Substitutions in an antibody Fv modelled against an antitoxin

The target is an antitoxin, or possibly one domain of it. The site combines strands and loops near its N-terminus with a loop and helical surface further along the chain. The binder is an antibody Fv whose heavy and light chain residues are marked HC and LC; unmarked residues belong to the target, and each chain is numbered sequentially. All structures and effects are computed, and none has been confirmed by experiment.

Target sequence: MKRIEINKYIVADPQVCHGKPTFVGTRVMVWQVLEMLSAGESSKQIMEAFSSLTERHIKAALDYASSITREGYVVINPKIQVPA

Starting design: VH: QVQLQESGPGLVKPSETLSLTCTVSGGSVSSSLYDWGWIRQPPGKGLEWIGSIDHNGDAYYNPSLKSRVTISVDTSKNQFSLKMNSMTAADTAVYYCAREGGLSDSSGTYVTADVVDYWGQGTLVTVSS VL: QSALTQPPSVSGAPGQRVAISCTGSSANIGGDDSVHWYQQLPRTAPKLLIYGNSNRPSGVPDRFSGSQSGTSASLVITGLQPEDEADYFCQSLDTKLQALVFGTGTKVTVL

A model of the two together, with the target as the first chain:
Amino acid sequence: MKRIEINKYIVADPQVCHGKPTFVGTRVMVWQVLEMLSAGESSKQIMEAFSSLTERHIKAALDYASSITREGYVVINPKIQVPA
Amino acid sequence: QVQLQESGPGLVKPSETLSLTCTVSGGSVSSSLYDWGWIRQPPGKGLEWIGSIDHNGDAYYNPSLKSRVTISVDTSKNQFSLKMNSMTAADTAVYYCAREGGLSDSSGTYVTADVVDYWGQGTLVTVSS
Amino acid sequence: QSALTQPPSVSGAPGQRVAISCTGSSANIGGDDSVHWYQQLPRTAPKLLIYGNSNRPSGVPDRFSGSQSGTSASLVITGLQPEDEADYFCQSLDTKLQALVFGTGTKVTVL
């Protein structure tokens, strides 16, 4: 698996967190921030939990999620095949 | 290689609006890997970040200037622009456009997202009554 | 407004070593890979010299080195040459201001 620069703030590096998307220069995974947002936590609460992040990092996580969902459908459960 | 070129008037009257444009070549303002910024330097003084804009057209600004600055992007011309209202003599400076992005270290680890890796040549803007 | 603190000037003879300090706070210096350095030759735009505390872009000689400790960073020039006479600026991201902040600048003079 090769390192992938997703956007300015987000990278998938196989040597960092097993290649899960992380914020550049950290071991904070993008999914952690997205879960906090879905749980209703504010940007301030997220930055308190991860002091290396700014509002721009949090925005970049949302931009990444938006880009993925705009590019096509997402397989959420790999045991379910989507009919052609 | 990426090149940045500032254009706009070199002289602005007090209280008027500065309008500058940066033309990008060898790269794209639509790239999600970079933000595009404006930085100024009063003659004989230091550098001040004014603000930046991302590939979605969402701008963010130095809090000290936010009330009078607007940055925009025109993807069709591969340009981004600065408007600064209510200019005073204190705003006389060389204005640079800039690319902000991430760089990797020698091991290939992506280590930072907030470095300015390309600068325009700069344009002097004088505010004179 | 908020700026990182640098000495106004340093000087050295050709071949000597000079060091430039850059002092900030935990809001701007103190994270990993937090400090970048720019060289500004007379009447030119700044150019990236060091990024992420200690990394050199392609084309920057190895006599330039950077380091960071606590809320301070340092740029070291060894084997000082006449073409190194320039202004040097440090830069970081201030997470409280959510803004890029530059140092006050240091003029290096080659004697």
């Amino acid at each position: 698996m090769k390192r992938i620069e997703i956007n300015k703030y987000i990278v998938a590096d196989p040597q960092v967190c097993h290649g899960k998307p992380t914020f550049v220069g950290t071991r904070v995974m993008v999914w952690q921030v997205l879960e906090m947002l879905s749980a209703g936590e504010s940007s301030k609460q997220i930055m308190e939990a991860f002091s290396s992040l700014t509002e721009r990092h949090i925005k970049a996580a949302l931009d990444y999620a938006s880009s993925i969902t705009r590019e096509g459908y997402v397989v959420i459960n790999p045991k379910i095949q989507v009919p052609a | 290689q990426v090149q940045l070129q500032e254009s706009g008037p070199g002289l602005v009257k007090p209280s008027e609006t500065l309008s500058l444009t940066c033309t990008v070549s060898g790269g794209s303002v639509s790239s999600s890997l970079y933000d595009w910024g404006w930085i100024r330097q009063p003659p004989g003084k230091g550098l001040e970040w004014i603000g930046s804009i991302d590939h979605n057209g969402d701008a963010y600004y130095n809090p000290s200037l936010k009330s009078r600055v607007t940055i925009s992007v025109d993807t069709s011309k591969n340009q981004f622009s600065l408007k600064m209202n209510s200019m005073t003599a204190a705003d006389t400076a060389v204005y640079y456009c800039a690319r902000e992005g991430g760089l990797s270290d020698s091991s290939g680890t992506y280590v930072t997202a907030d470095v300015v890796d390309y600068w325009g040549q700069g344009t002097l803007v004088t505010v004179s009554s | 407004q908020s700026a990182l603190t640098q000495p106004p000037s340093v000087s050295g003879a050709p071949g000597q070593r000079v060091a430039i300090s850059c002092t900030g706070s935990s809001a701007n210096i103190g994270g990993d890979d937090s400090v970048h350095w720019y060289q500004q030759l007379p009447r030119t735009a700044p150019k990236l010299l060091i990024y992420g505390n200690s990394n050199r872009p392609s084309g920057v000689p190895d006599r330039f080195s950077g380091s960071q400790s606590g809320t301070s960073a340092s740029l070291v020039i060894t084997g000082l040459q006449p073409e190194d006479e320039a202004d040097y600026f440090c830069q970081s991201l201030d997470t409280k201001l959510q803004a890029l902040v530059f140092g006050t600048g240091t003029k290096v003079t080659v004697l």

(1) The first mutant combines HC S32Q and HC V111G. In the starting design, HC Ser32 hydrogen-bonds to the backbones of Ile6 and Lys8 and rests against Asn7, while HC Val111 grazes Val24 and Gly25. The pair is expected to reduce affinity greatly and is dropped. No reliable pose emerges. Glutamine may be too long for the serine's niche, although the two effects cannot be separated.

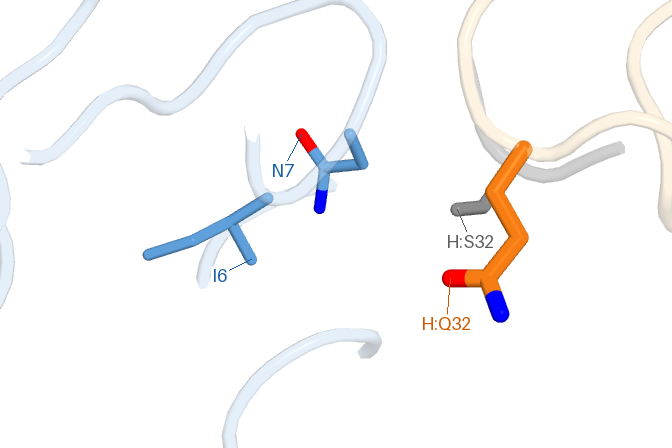
HC S32Q beside Ile6 and Asn7, with the old side chain in gray, the new one in orange and target residues in blue. These views use one predicted model apiece and draw its polar contacts as dashes; the text counts only contacts that most of the models share.

(2) HC Y110I replaces a ring lying against Glu5, Val11 and Val24, and LC Q98K replaces a glutamine that contacts Thr54 and Glu55 and bonds to the latter's backbone. The mutant scores far below the starting design. Its placement is uncertain, but disturbing two separate parts of the interface at once is a plausible cause.

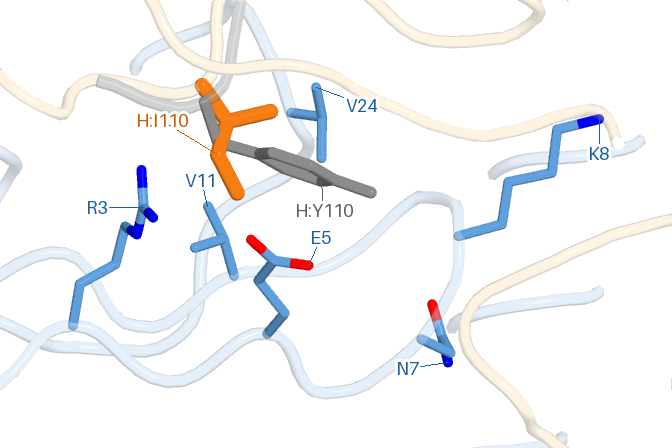
HC Y110I with nearby target residues, including Glu5, Val11 and Val24.

(3) HC L33K alters a leucine resting on Glu5 and Asn7, while LC Q98D alters the glutamine at Thr54 and Glu55. Computed binding goes down relative to the starting design. There is no dependable pose to inspect. Lysine may pack less well than leucine, and aspartate can no longer donate a side-chain hydrogen bond.

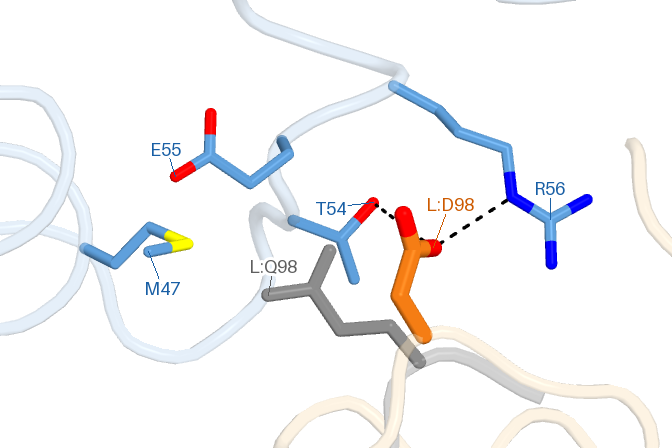
LC Q98D beside Met47, Thr54, Glu55 and Arg56.

(4) HC S32A removes the hydroxyl near the Ile6 backbone, and HC Y110R exchanges the ring over Glu5, Val11 and Val24 for a flexible cation. The calculation disfavors this mutant against the starting design. The geometry is unresolved, so a lost hydrogen bond and a charge beside two valines are only candidate explanations.

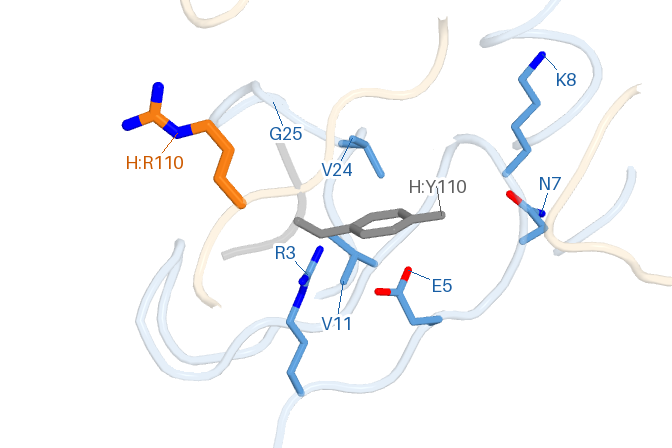
HC Y110R among target residues including Arg3, Glu5, Val11 and Val24.

(5) HC D35N and HC E100D modify the two acids that form salt bridges with Lys8; HC Asp35 also hydrogen-bonds to Tyr9. Predicted affinity is essentially unchanged, and the starting design is retained. HC Asn35 merely rests against Lys8, whereas HC Asp100 keeps its salt bridge and adds a backbone hydrogen bond. HC Asp114 now engages Lys8 and Tyr9, probably offsetting the missing charge and several contacts lost elsewhere.

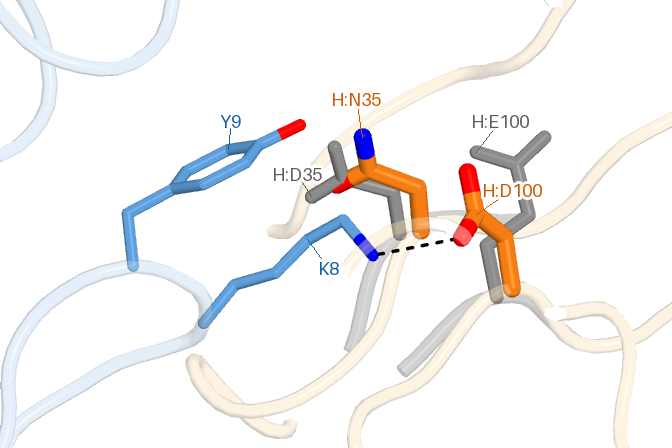
HC D35N and HC E100D beside Lys8 and Tyr9.

(6) HC S32T adds a methyl group to the serine along Ile6, Asn7 and Lys8, and HC Y110F removes the hydroxyl from the ring on Glu5, Val11 and Val24. This mutant scores below the starting design. It cannot be placed with confidence, which suggests that at least one position is sensitive even to conservative change.

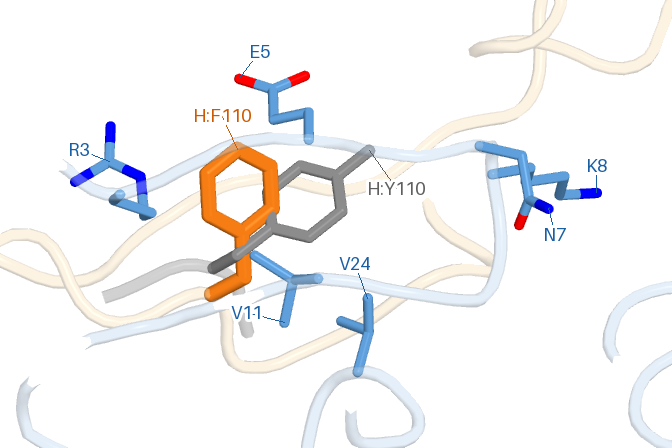
HC Y110F near Glu5, Asn7, Val11 and Val24.

(7) HC D35Y replaces the acid bonded to Lys8 and Tyr9, and HC H55I replaces a histidine in marginal contact with Asp63. Together they are expected to reduce affinity, so the starting design stands. No trustworthy pose results. Because the charge at HC position 35 is dispensable in mutant 5, tyrosine's bulk or the loss of the histidine seems the likelier cause.

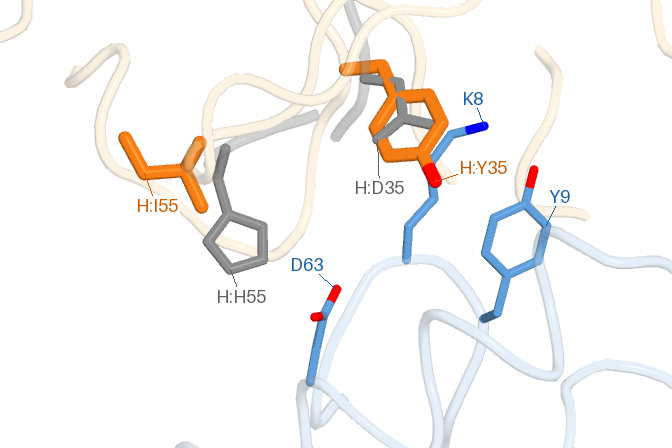
HC D35Y and HC H55I with Lys8, Tyr9 and Asp63.

(8) HC V116I and LC D33L change two residues that make no consistent contact with the target. Computed binding goes up, and this mutant becomes the best design so far. LC Leu33 settles against Ser52, LC Asp32 gains contacts with Thr26 and Ser52, and LC Thr95 also reaches Ser52. Leucine is easier to remove from water than aspartate and may let the light chain sit closer. HC Ile116 still lacks a steady contact but could act indirectly.

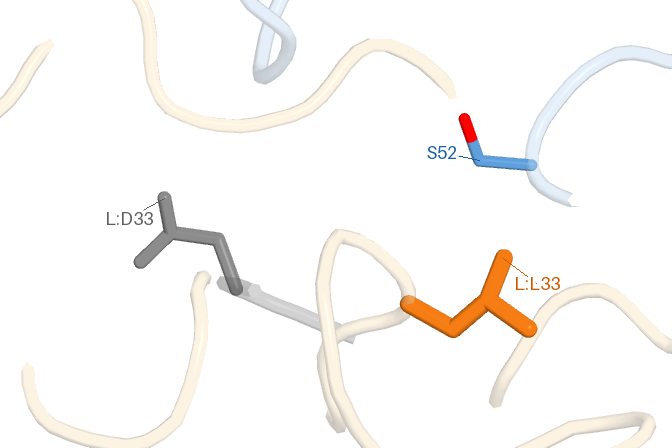
LC D33L beside Ser52, with the previous binder superimposed on the new pose.

(9) HC S104Y replaces a serine hydrogen-bonded to Arg3, and HC V111G removes the side chain skirting Val24 and Gly25. The pair is favored by the calculation and is carried forward. HC Tyr104 spreads across Arg3, Glu5, Val11 and Val24, while HC Tyr110 leaves Glu5. HC Gly111 forms a main-chain hydrogen bond with the Gly25 backbone. The ring probably buries more surface while glycine lets the loop approach. HC V111G also occurs in mutant 1, so its company evidently matters.

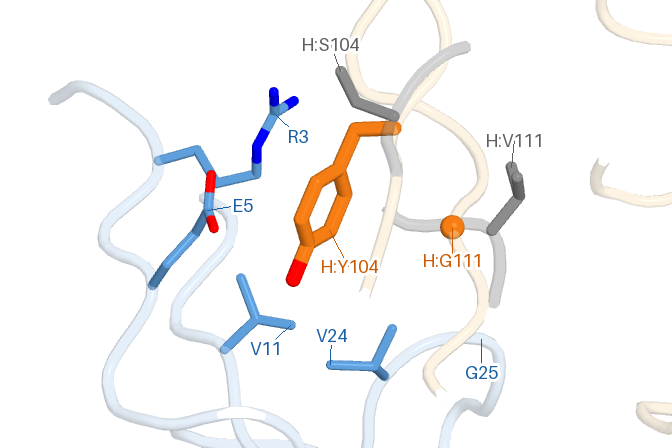
HC S104Y and HC V111G with Arg3, Glu5, Val11, Val24 and Gly25.

(10) HC L33K and HC Y104E put charges in place of the leucine on Glu5 and Asn7 and the ring spanning Arg3, Glu5, Val11 and Val24. The mutant scores below the best design so far. Both new side chains only brush the target, and the bond from HC Gly111 to Gly25 disappears. Nearby opposite charges apparently do not compensate for lost packing.

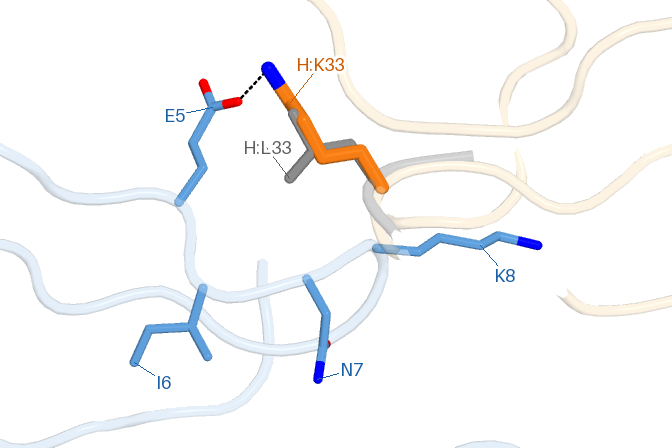
HC L33K alongside Glu5, Ile6, Asn7 and Lys8.

(11) HC Y104S returns the ring on Arg3, Glu5, Val11 and Val24 to serine, and LC L33P replaces the leucine on Ser52. Computed binding goes down sharply. HC Ser104 makes only its hydrogen bond to Arg3, LC Pro33 has no lasting contact, and LC Asp32 leaves Thr26. The Gly25 bond is again lost although HC Gly111 remains, suggesting that the tyrosine helps hold this loop in position.

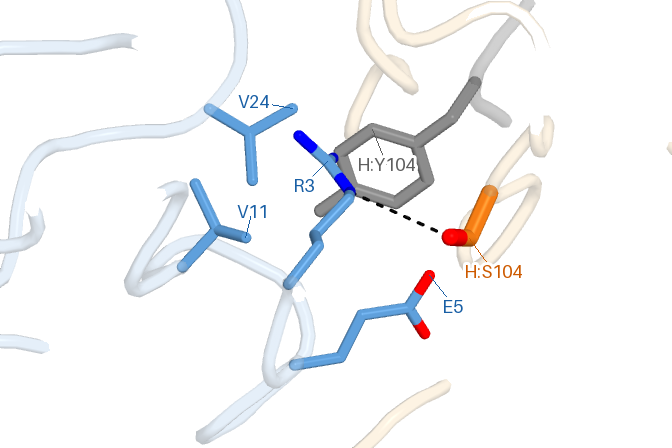
HC Y104S beside Arg3, Glu5, Val11 and Val24.

(12) HC T112K changes a threonine lightly touching Val24, and LC D32Y changes the aspartate against Thr26 and Ser52. The calculation strongly disfavors the combination. Without a reliable pose the cause stays open, though either larger side chain could crowd the interface.

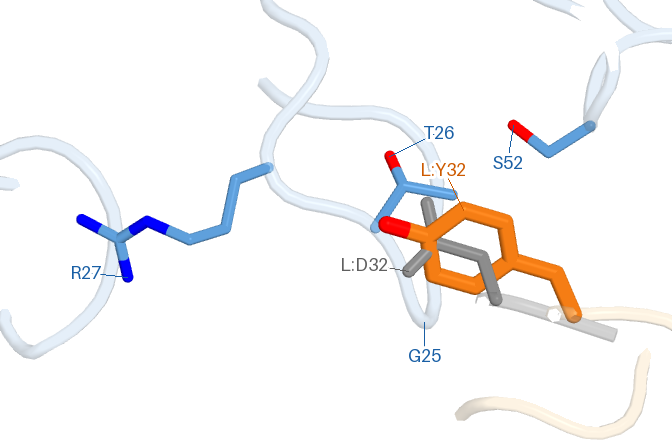
LC D32Y with Gly25, Thr26, Arg27 and Ser52.

(13) HC N56W and LC T95F introduce aromatic rings where asparagine hydrogen-bonds to Asp63 and threonine lies against Ser52 and Thr54. The result scores far below the best design so far. The binding mode is uncertain, but these polar patches plausibly suit small polar partners better than bulky rings.

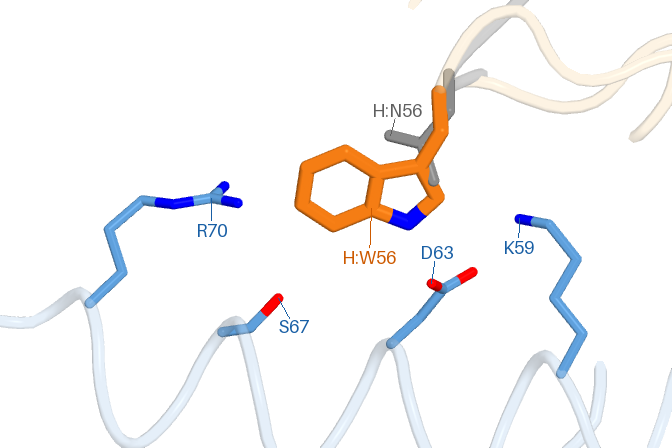
HC N56W with Lys59, Asp63, Ser67 and Arg70.

(14) HC Y34I and HC Y110M replace tyrosines that at this stage only graze Lys8 and Gly25, respectively. The substitutions are expected to reduce affinity substantially. No convincing pose is found, and such slight contacts do not explain the loss. One or both rings may support the shape of the antibody's loops.

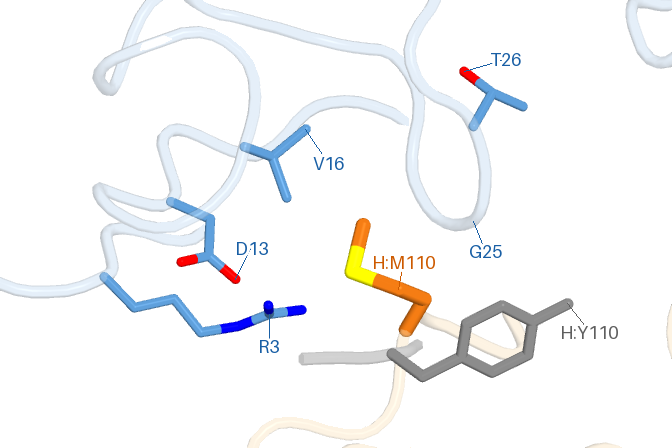
HC Y110M near Arg3, Asp13, Val16, Gly25 and Thr26.

(15) LC T95H replaces the threonine on Ser52 and Thr54, and LC Q98H the glutamine on Thr54 and Glu55. Computed binding falls far below that of the best design so far. Yet both histidines keep those neighbours: LC His95 adds a hydrogen bond to the Ser51 backbone, and LC His98 reaches Met47 and bonds through its backbone to Arg56. The Glu55 backbone bond, the contact of LC Leu33 with Ser52 and the bond from HC Tyr60 to Tyr9 are lost, which may outweigh the additions.

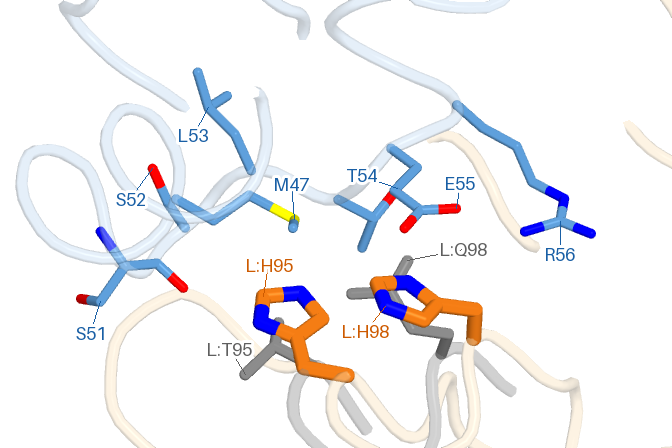
LC T95H and LC Q98H beside Met47 and the stretch from Ser51 to Arg56.

(16) HC Y34R replaces the tyrosine at the fringe of Lys8, and HC T109K replaces a threonine hydrogen-bonded to Gln15. The pair is expected to enhance affinity and is kept. HC Arg34 only skims Lys8, while HC Lys109 lies loosely by Asp13, Gln15 and Val16. Direct contacts do not account for the gain; longer-range attraction between HC Lys109 and Asp13 is one possibility.

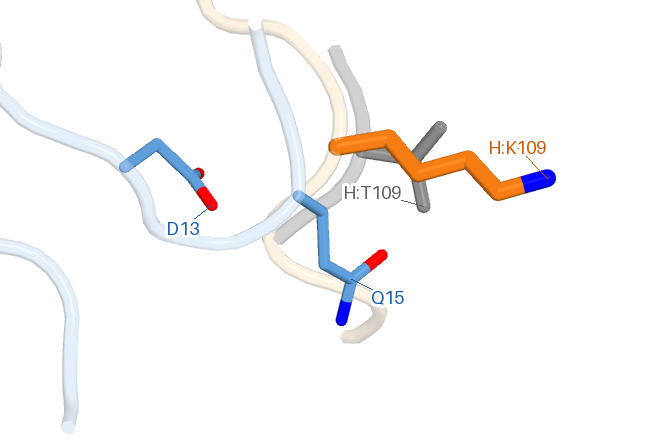
HC T109K beside Asp13 and Gln15.

(17) HC Y60D removes a tyrosine that hydrogen-bonds to Lys8 and Tyr9 and leans on Arg56, and HC G108N adds a side chain where glycine just reaches Arg3 and Asp13. This mutant is heavily disfavored by the calculation. Its pose is unreliable. Aspartate probably cannot span the tyrosine's partners, and asparagine may restrict the loop.

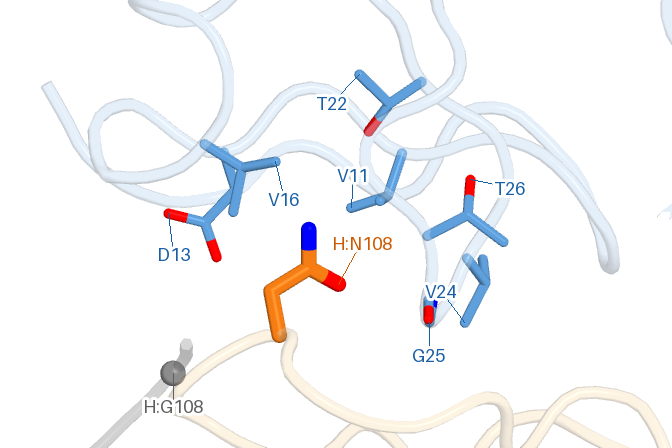
HC G108N superimposed on the earlier design's pose, near Val11, Asp13, Val16 and Val24.

The best design overall is mutant 16, which carries HC Y34R, HC S104Y, HC T109K, HC V111G, HC V116I and LC D33L. It scores far above the starting design, and its interface is predicted with confidence.

Final design: VH: QVQLQESGPGLVKPSETLSLTCTVSGGSVSSSLRDWGWIRQPPGKGLEWIGSIDHNGDAYYNPSLKSRVTISVDTSKNQFSLKMNSMTAADTAVYYCAREGGLYDSSGKYGTADVIDYWGQGTLVTVSS VL: QSALTQPPSVSGAPGQRVAISCTGSSANIGGDLSVHWYQQLPRTAPKLLIYGNSNRPSGVPDRFSGSQSGTSASLVITGLQPEDEADYFCQSLDTKLQALVFGTGTKVTVL

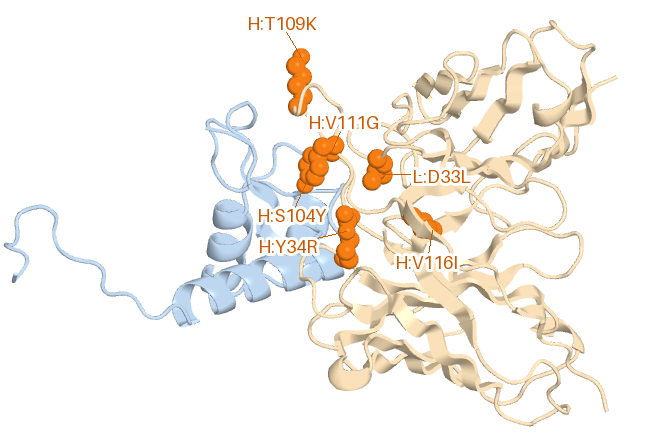
The final complex, with the target in pale blue, the binder in pale orange and side chains that differ from the start as orange spheres.

The predictions favor a binder that meets the target's basic residues with acids: HC Asp35 and HC Glu100 at Lys8, where some rearrangement is tolerated, and HC Asp54 and HC Asp58 at the patch formed by Arg56 and Lys59. HC Tyr60 links these regions, and HC Asn56 supplies a hydrogen bond to Asp63. The calculation also prefers an aromatic ring at HC position 104 over Val11 and Val24, together with glycine at HC position 111, and leucines at HC position 33 against Glu5 and Asn7 and at LC position 33 against Ser52. Basic residues at HC positions 34 and 109 are favored as a pair.

The predictions argue for retaining HC Ser32, HC Tyr110 and LC Gln98. They argue against charges in place of HC Leu33 or HC Tyr104, and against rings in place of HC Asp35, HC Asn56, LC Asp32 or LC Thr95. Since every mutant carries two substitutions, each preference at a single position remains an inference.